Q: The target is glutaredoxin arsenate reductase from Pseudomonadota: MNEPHSRNVLFLCTGNSARSVLAEATLNALSGGRFAAYSAGSHPAGRVNPYALELIDGNGWPTEGLRSKSWDEFAAPGAPEMHFIFTVCDAAAGEACPVWLGHPTTAHWGVPDPAAVDGSDVQKRRAFRDAYTALRRRIELFLALPLDKLDAARTRQELAAIPQRADAALQGLGTSQRASHAAGA

The starting minibinder is: SSSDRYNSPAAYRRFGEQLLEAAGQMSAAARRQARRSGGSERDRRYNRENDRFARSLLRFAERVLARA

Predicted starting complex, target first:
């Protein structure tokens, strides 16, 4: 009897404390076992950002296994093989993903860094909610892809298109809480 | 699934190649943005941070490939 096996997804940012942890938790919560999500950083902060933990816990999702960790763990013996790698640092938000032939399993899904926001707790929570909402939409579109029916070129095209489609969907949901109507003039 | 897939030389090669691609995508995007943006300090800092991350990712890819 054939059982579907999970595919492994690695989310990367610098500190592995905010965006990549939000993405890891979200994909693990939404995938129904189709994917196993991981996260890592090039220069780990050493702990997960408290606003990320607060948001994940507020969604009712587990936080106990979330860690800020070096991507070197994924080169160690016994590390799982990654099938998809997504960078979530924001180098060029909204830019169409550059094509690199032969590797349909990577994409740049960058969002603004919520940890860089200075200000009150309310402003920081808002920034983390905005990053989460943007990452969740990317993940939802990813989960909707018929990956078993796509060839390598089509998979690459679909993964690259996700940031634009996610951003358009958020605009259609009224992601701005205040209408531009207020300006009038 | 078998743990052999996670530890094989081929698995490390695929992982390292994925990391190389991600680094290239980030570097290319950063270079295009730098050519189009003005010379503001915010733009220059943003581009420097992206380049540093892409270089770090490339070095990680090289370490992974060395194990393949």
């Amino acid at each position: 009897m054939n059982e579907p096996h999970s595919r492994n997804v690695l989310f990367l940012c610098t500190g592995n404390s905010a965006r990549s942890v939000l993405a890891e938790a979200t994909l693990n919560a939404l995938s129904g076992g189709r994917f196993a999500a991981y996260s890592a950083g090039s220069h780990p902060a050493g702990r997960v950002n408290p606003y990320a933990l607060e948001l994940i816990d507020g969604n009712g999702w587990p936080t106990e296994g979330l860690r800020s960790k070096s991507w070197d763990e994924f080169a160690a013996p016994g590390a799982p093989e990654m099938h998809f790698i997504f960078t979530v640092c924001d180098a060029a938000a909204g830019e169409a993903c550059p094509v690199w032939l032969g590797h349909p399993t990577t994409a740049h899904w960058g969002v603004p860094d919520p940890a860089a926001v200075d200000g009150s707790d309310v402003q920081k929570r808002r920034a983390f909610r905005d990053a989460y909402t943007a990452l969740r939409r990317r993940i939802e579109l990813f989960l909707a892809l018929p990956l078993d029916k796509l060839d390598a070129a089509r998979t690459r095209q679909e993964l690259a298109a996700i940031p634009q489609r996610a951003d358009a969907a958020l605009q259609g949901l009224g992601t701005s809480q205040r209408a531009s109507h207020a300006a009038g003039a | 699934s078998s743990s052999d897939r996670y530890n094989s030389p081929a698995a490390y090669r695929r992982f390292g190649e994925q990391l190389l691609e991600a680094a290239g995508q980030m570097s290319a995007a950063a270079r295009r943005q730098a050519r189009r943006s003005g010379g503001s300090e915010r733009d220059r800092r943003y581009n420097r941070e992206n380049d540093r991350f892409a270089r770090s990712l490339l070095r990680f890819a090289e370490r992974v490939l060395a194990r393949a």

How does it sit?

A: Helix 1 lies against target strand residues I85 and T106, helix 2 covers target W71, and the opening loop meets target G78 to E81. All structures and binding outcomes here are computed, with no experiment behind them.

Q: The first design changes E to S at position 21, in helix 1 against target W100 and H103, and S to D at position 56, in helix 2 against W71. Does that improve or worsen predicted binding?

A: It improves it greatly, making this the reference, our best so far and the base for further mutations. S21 hydrogen-bonds to target T106 and the H103 backbone, while D56 stays on W71. Serine may fit better, but neither mutation is tested alone.

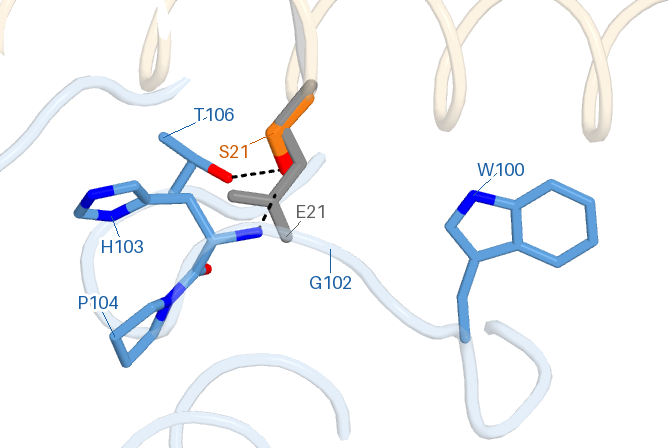
E to S at position 21 near target H103 and T106, with the old side chain gray, the new orange and target residues blue. Only one of the repeated predictions is pictured each time, with dashes for its possible hydrogen bonds; the text counts only contacts that most of the models share.

Q: How does L to V at position 19, on target I85, with F to Y at position 60, on W71, D72 and A75, stack up against the reference?

A: Far behind in the prediction, with no reliable placement. Valine may reach too little, or tyrosine's hydroxyl may resist burial.

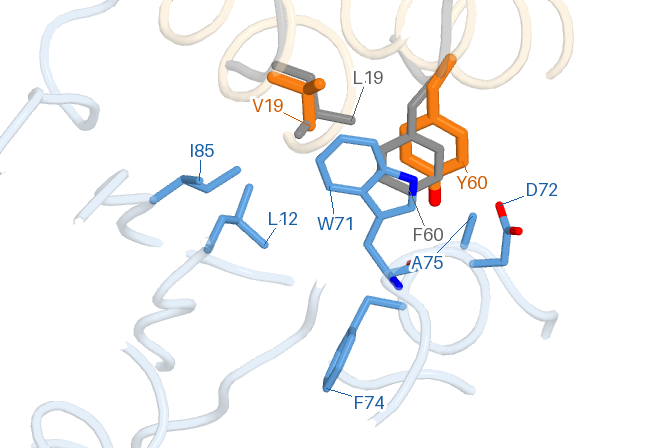
L to V at position 19 and F to Y at position 60, overlaid on the earlier pose near target I85 and W71.

Q: Weaker or stronger with N to R at position 50, which grazes target D90 and A91?

A: Much weaker, as modelled. R50 only brushes target A96, the binder shifts, and its Y12 and F15 leave target A75. Arginine may be too long here.

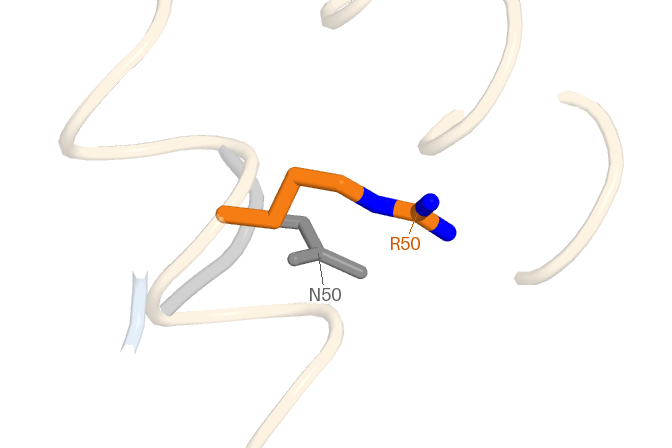
N to R at position 50, with the old binder overlaid on the new pose.

Q: Binder R32, in helix 1, forms a salt bridge with target E95. Does R to A at position 32 bind less or more avidly?

A: Far more avidly, by prediction, so it becomes the reference. A32 hardly reaches E95, but binder Q18 and Q25 gain hydrogen bonds to the target backbone at M82 and L101. Removing bulk may let the helix settle.

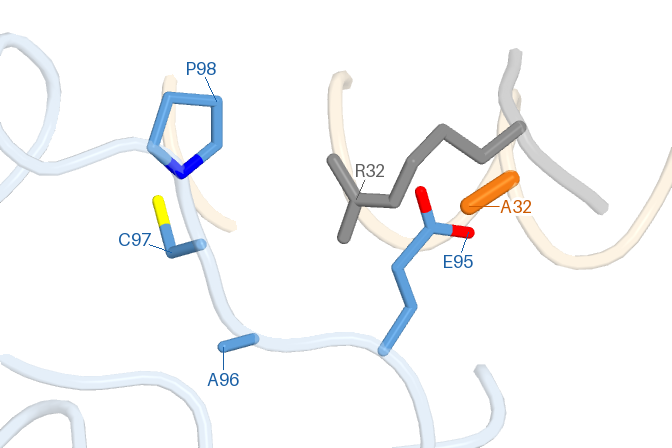
R to A at position 32, near target E95 and P98.

Q: Should Y to Q at position 46, which hydrogen-bonds to target D90's backbone, go into affinity maturation?

A: Optional; predicted binding seems unaffected, and the reference stands. Q46 rests on D90 without that bond, suggesting it is dispensable.

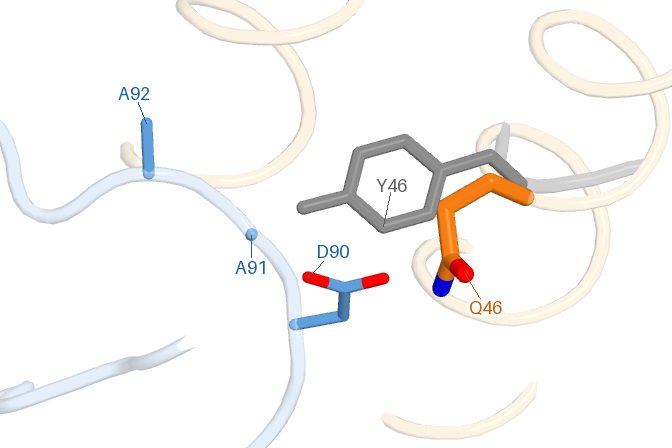
Y to Q at position 46, near target D90.

Q: Binder Y12 hydrogen-bonds to target A75's backbone, and F60 covers W71, D72 and A75. Does Y to L at position 12 with F to A at position 60 improve or worsen binding?

A: It sharply worsens predicted binding. L12 only skims A75, and A60 keeps just W71. Lost aromatic coverage probably hurts, though either mutation could be responsible.

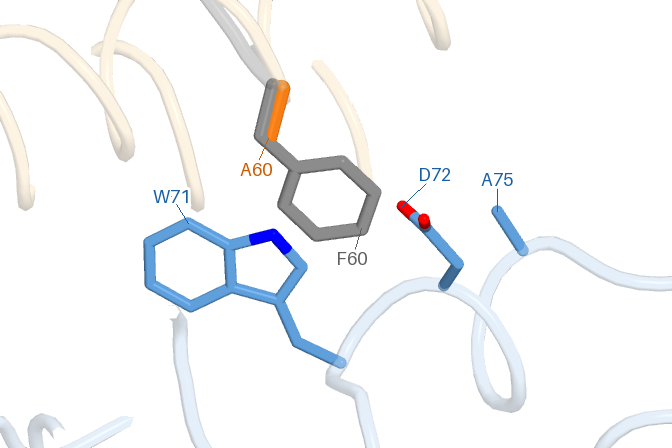
F to A at position 60, near target W71, D72 and A75.

Q: How does A to V at position 29, on target H108, with A to Y at position 32, just reaching E95, compare?

A: Roughly level in the model, so neither is kept. Both residues gain target P98, perhaps offset by binder Q25 losing hydrogen bonds.

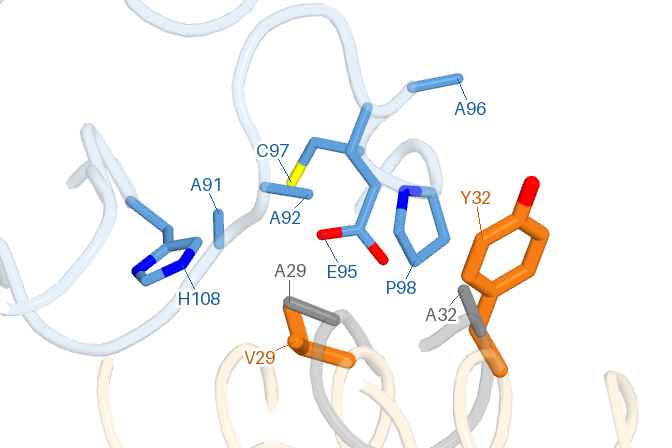
A to V at position 29 and A to Y at position 32, near target P98 and H108.

Q: Weaker or stronger with S to Q at position 1, which has no lasting contact, and L to M at position 19, on target I85?

A: Predicted weaker. Q1 stays free, M19 adds target L12 and W71, and binder Q25 loses its bond to L101. The longer side chain might nudge helix 1.

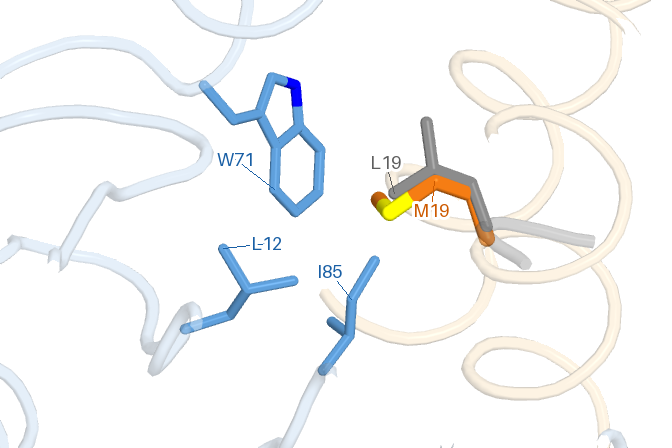
L to M at position 19, near target L12, W71 and I85.

Q: Binder Q18 hydrogen-bonds to target T105 and the M82 and H83 backbone. Does Q to M at position 18 bind less or more avidly?

A: About equally, as computed, and the reference holds. M18 lies along target M82 to I85, apparently trading hydrogen bonds for comparable packing.

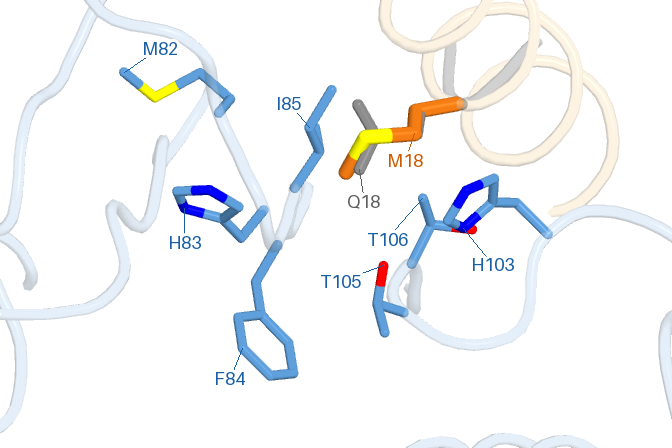
Q to M at position 18, near target M82, H83 and I85.

Q: Should we carry forward Y to M at position 6, grazing target G78 and A79, with Y to Q at position 46, on D90?

A: Yes; the pair boosts predicted binding and becomes the reference. M6 makes backbone-to-backbone hydrogen bonds with G78 and A79 and nestles against A79 and E81, while Q46 bonds to D90. Since Q46 alone is neutral, M6 probably drives the gain by seating the loop.

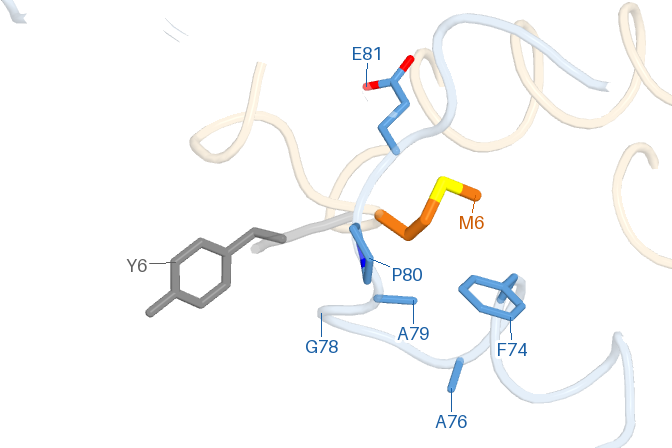
Y to M at position 6 near target G78, A79 and E81, with the old binder overlaid on the new pose.

Q: Does M to F at position 26, against target C89 and H108, improve or worsen binding?

A: Neither; the prediction looks neutral, so M26 stays. F26 touches the same residues, suggesting either hydrophobic side chain fits.

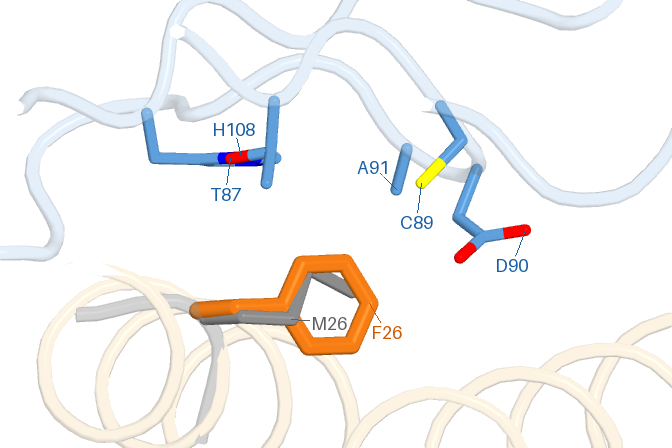
M to F at position 26, near target C89 and H108.

Q: How does F to R at position 15, on target L10, F74, A75 and I85, with A to Y at position 28, brushing L101, stack up?

A: Roughly level by prediction, and neither is kept. R15 bonds to the target backbone at F74 and P80, while Y28 bonds to E95 and covers C97, P98 and L101. These gains may mask the loss of hydrophobic packing.

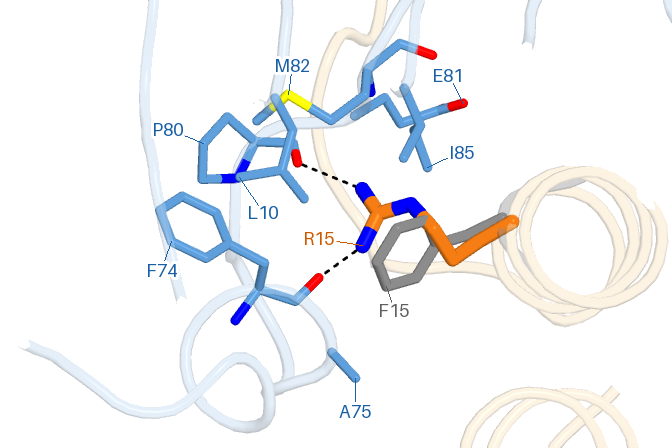
F to R at position 15, near target F74, P80 and I85.

Q: Weaker or stronger with Q to Y at position 46, bonded to target D90, and L to E at position 57, on W71?

A: Far weaker in the model. The binder shifts, and neither position keeps a stable contact. Tyrosine is tolerated at 46 in earlier designs, so a charge beside W71 is the likelier cause.

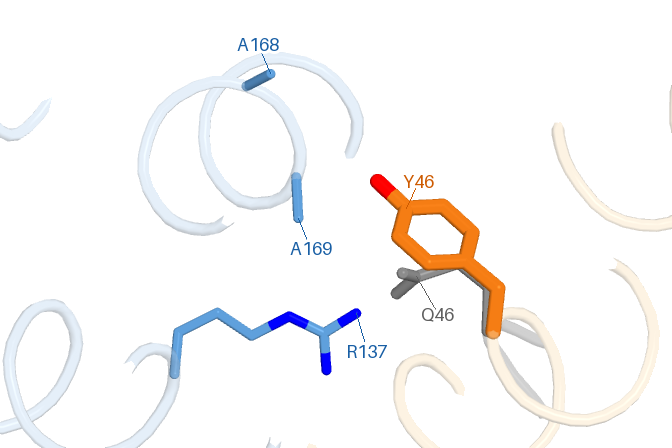
Q to Y at position 46 near target R137, A168 and A169, with the old binder overlaid on the new pose.

Q: With S to E at position 1, the free end, and L to P at position 19, on target I85, is binding less or more avid?

A: Far less avid, as predicted, and no dependable pose emerges. Proline probably disrupts helix 1, although it is not tested alone.

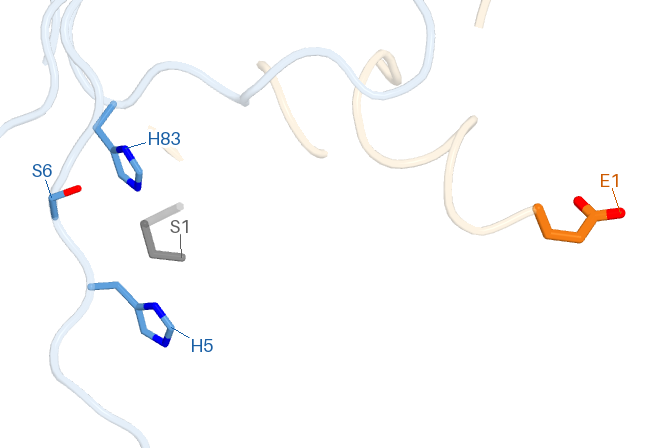
S to E at position 1, overlaid on the earlier pose near target H5, S6 and H83.

Q: Should D to A at position 4, whose backbone bonds to that of target E81, go into affinity maturation?

A: Optional; modelled binding seems unchanged, and D4 stays. A4 keeps that bond, which presumably needs no particular side chain.

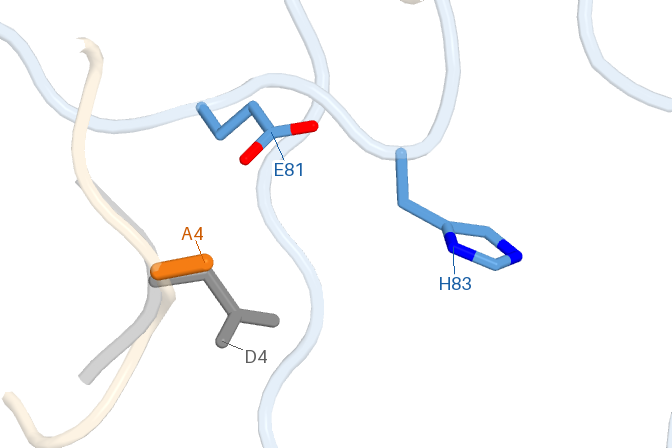
D to A at position 4, near target E81 and H83.

Q: Binder S21 touches target H103 and bonds to T106. Does S to N at position 21 help or hurt?

A: Neither, by prediction, so serine remains. N21 bonds to H103 instead, apparently an even exchange.

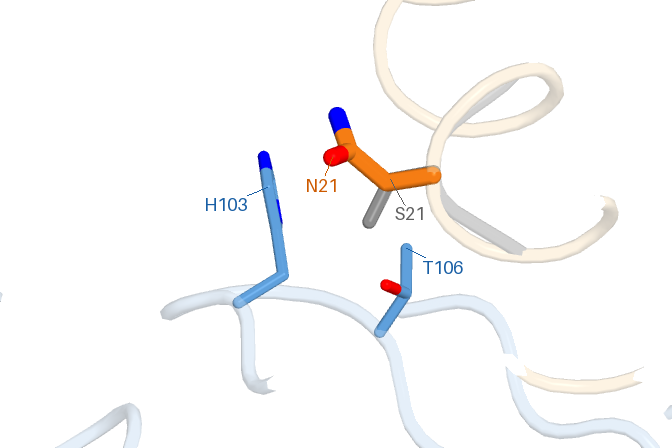
S to N at position 21, near target H103 and T106.

Q: How does Y to L at position 12, bonded to target A75, with A to M at position 30, grazing A91, compare with the reference?

A: Behind it, as computed. M30 still only grazes A91, L12 loses the A75 bond, and binder M6 loses its G78 bond. Both designs with L12 suffer, hinting that the tyrosine matters.

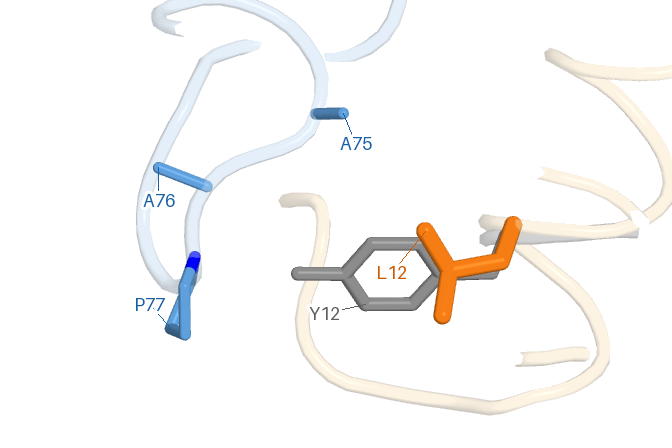
Y to L at position 12, near target A75 to P77.

Q: Should we include R to A at position 36, lightly touching target A92, and Q to R at position 46, bonded to D90?

A: Optional; expected binding is similar, and the reference stands. A36 loses contact, R46 rests on D90 without a salt bridge, and binder N50 bonds to D90's backbone, perhaps compensating.

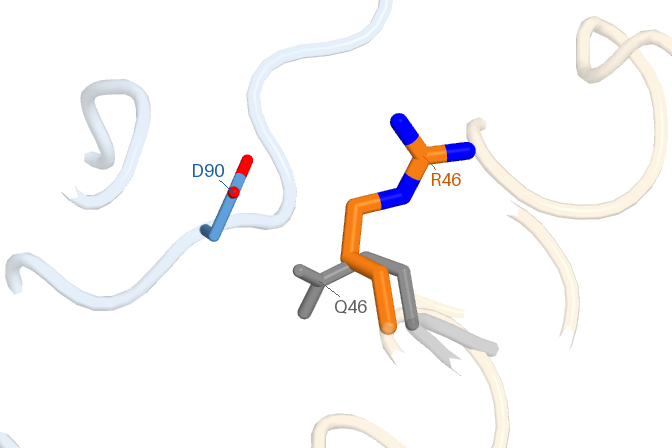
Q to R at position 46, near target D90.

Q: Which design is best overall?

A: The one carrying M6, S21, A32, Q46 and D56, predicted to bind far better than the start: SSSDRMNSPAAYRRFGEQLLSAAGQMSAAARAQARRSGGSERDRRQNRENDRFARDLLRFAERVLARA

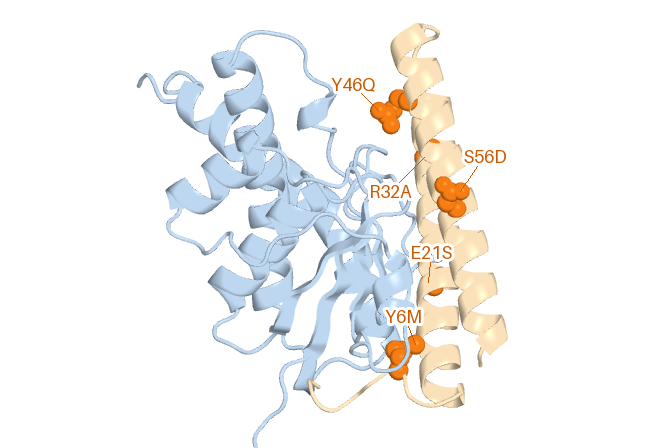
The final complex, with the target pale blue, the binder pale orange and side chains that differ from the start as orange spheres.

Q: What does this target want from a binder?

A: The predictions favor hydrophobic coverage: binder F53, L57 and F60 around target W71, F15 and L19 on target I85, and methionine or phenylalanine at 26 against target C89. Around these they favor hydrogen bonds, from binder M6's backbone to target G78 and A79, from Y12 to target A75, and from Q25 and a small polar residue at 21 around target H103 and T106. Alanine suits position 32 better than arginine, while 46 is permissive.

They disfavor arginine at 50 and designs that replace L19, lose Y12 or F60, or put a charge at 57, though all but the first of these warnings come from paired mutations.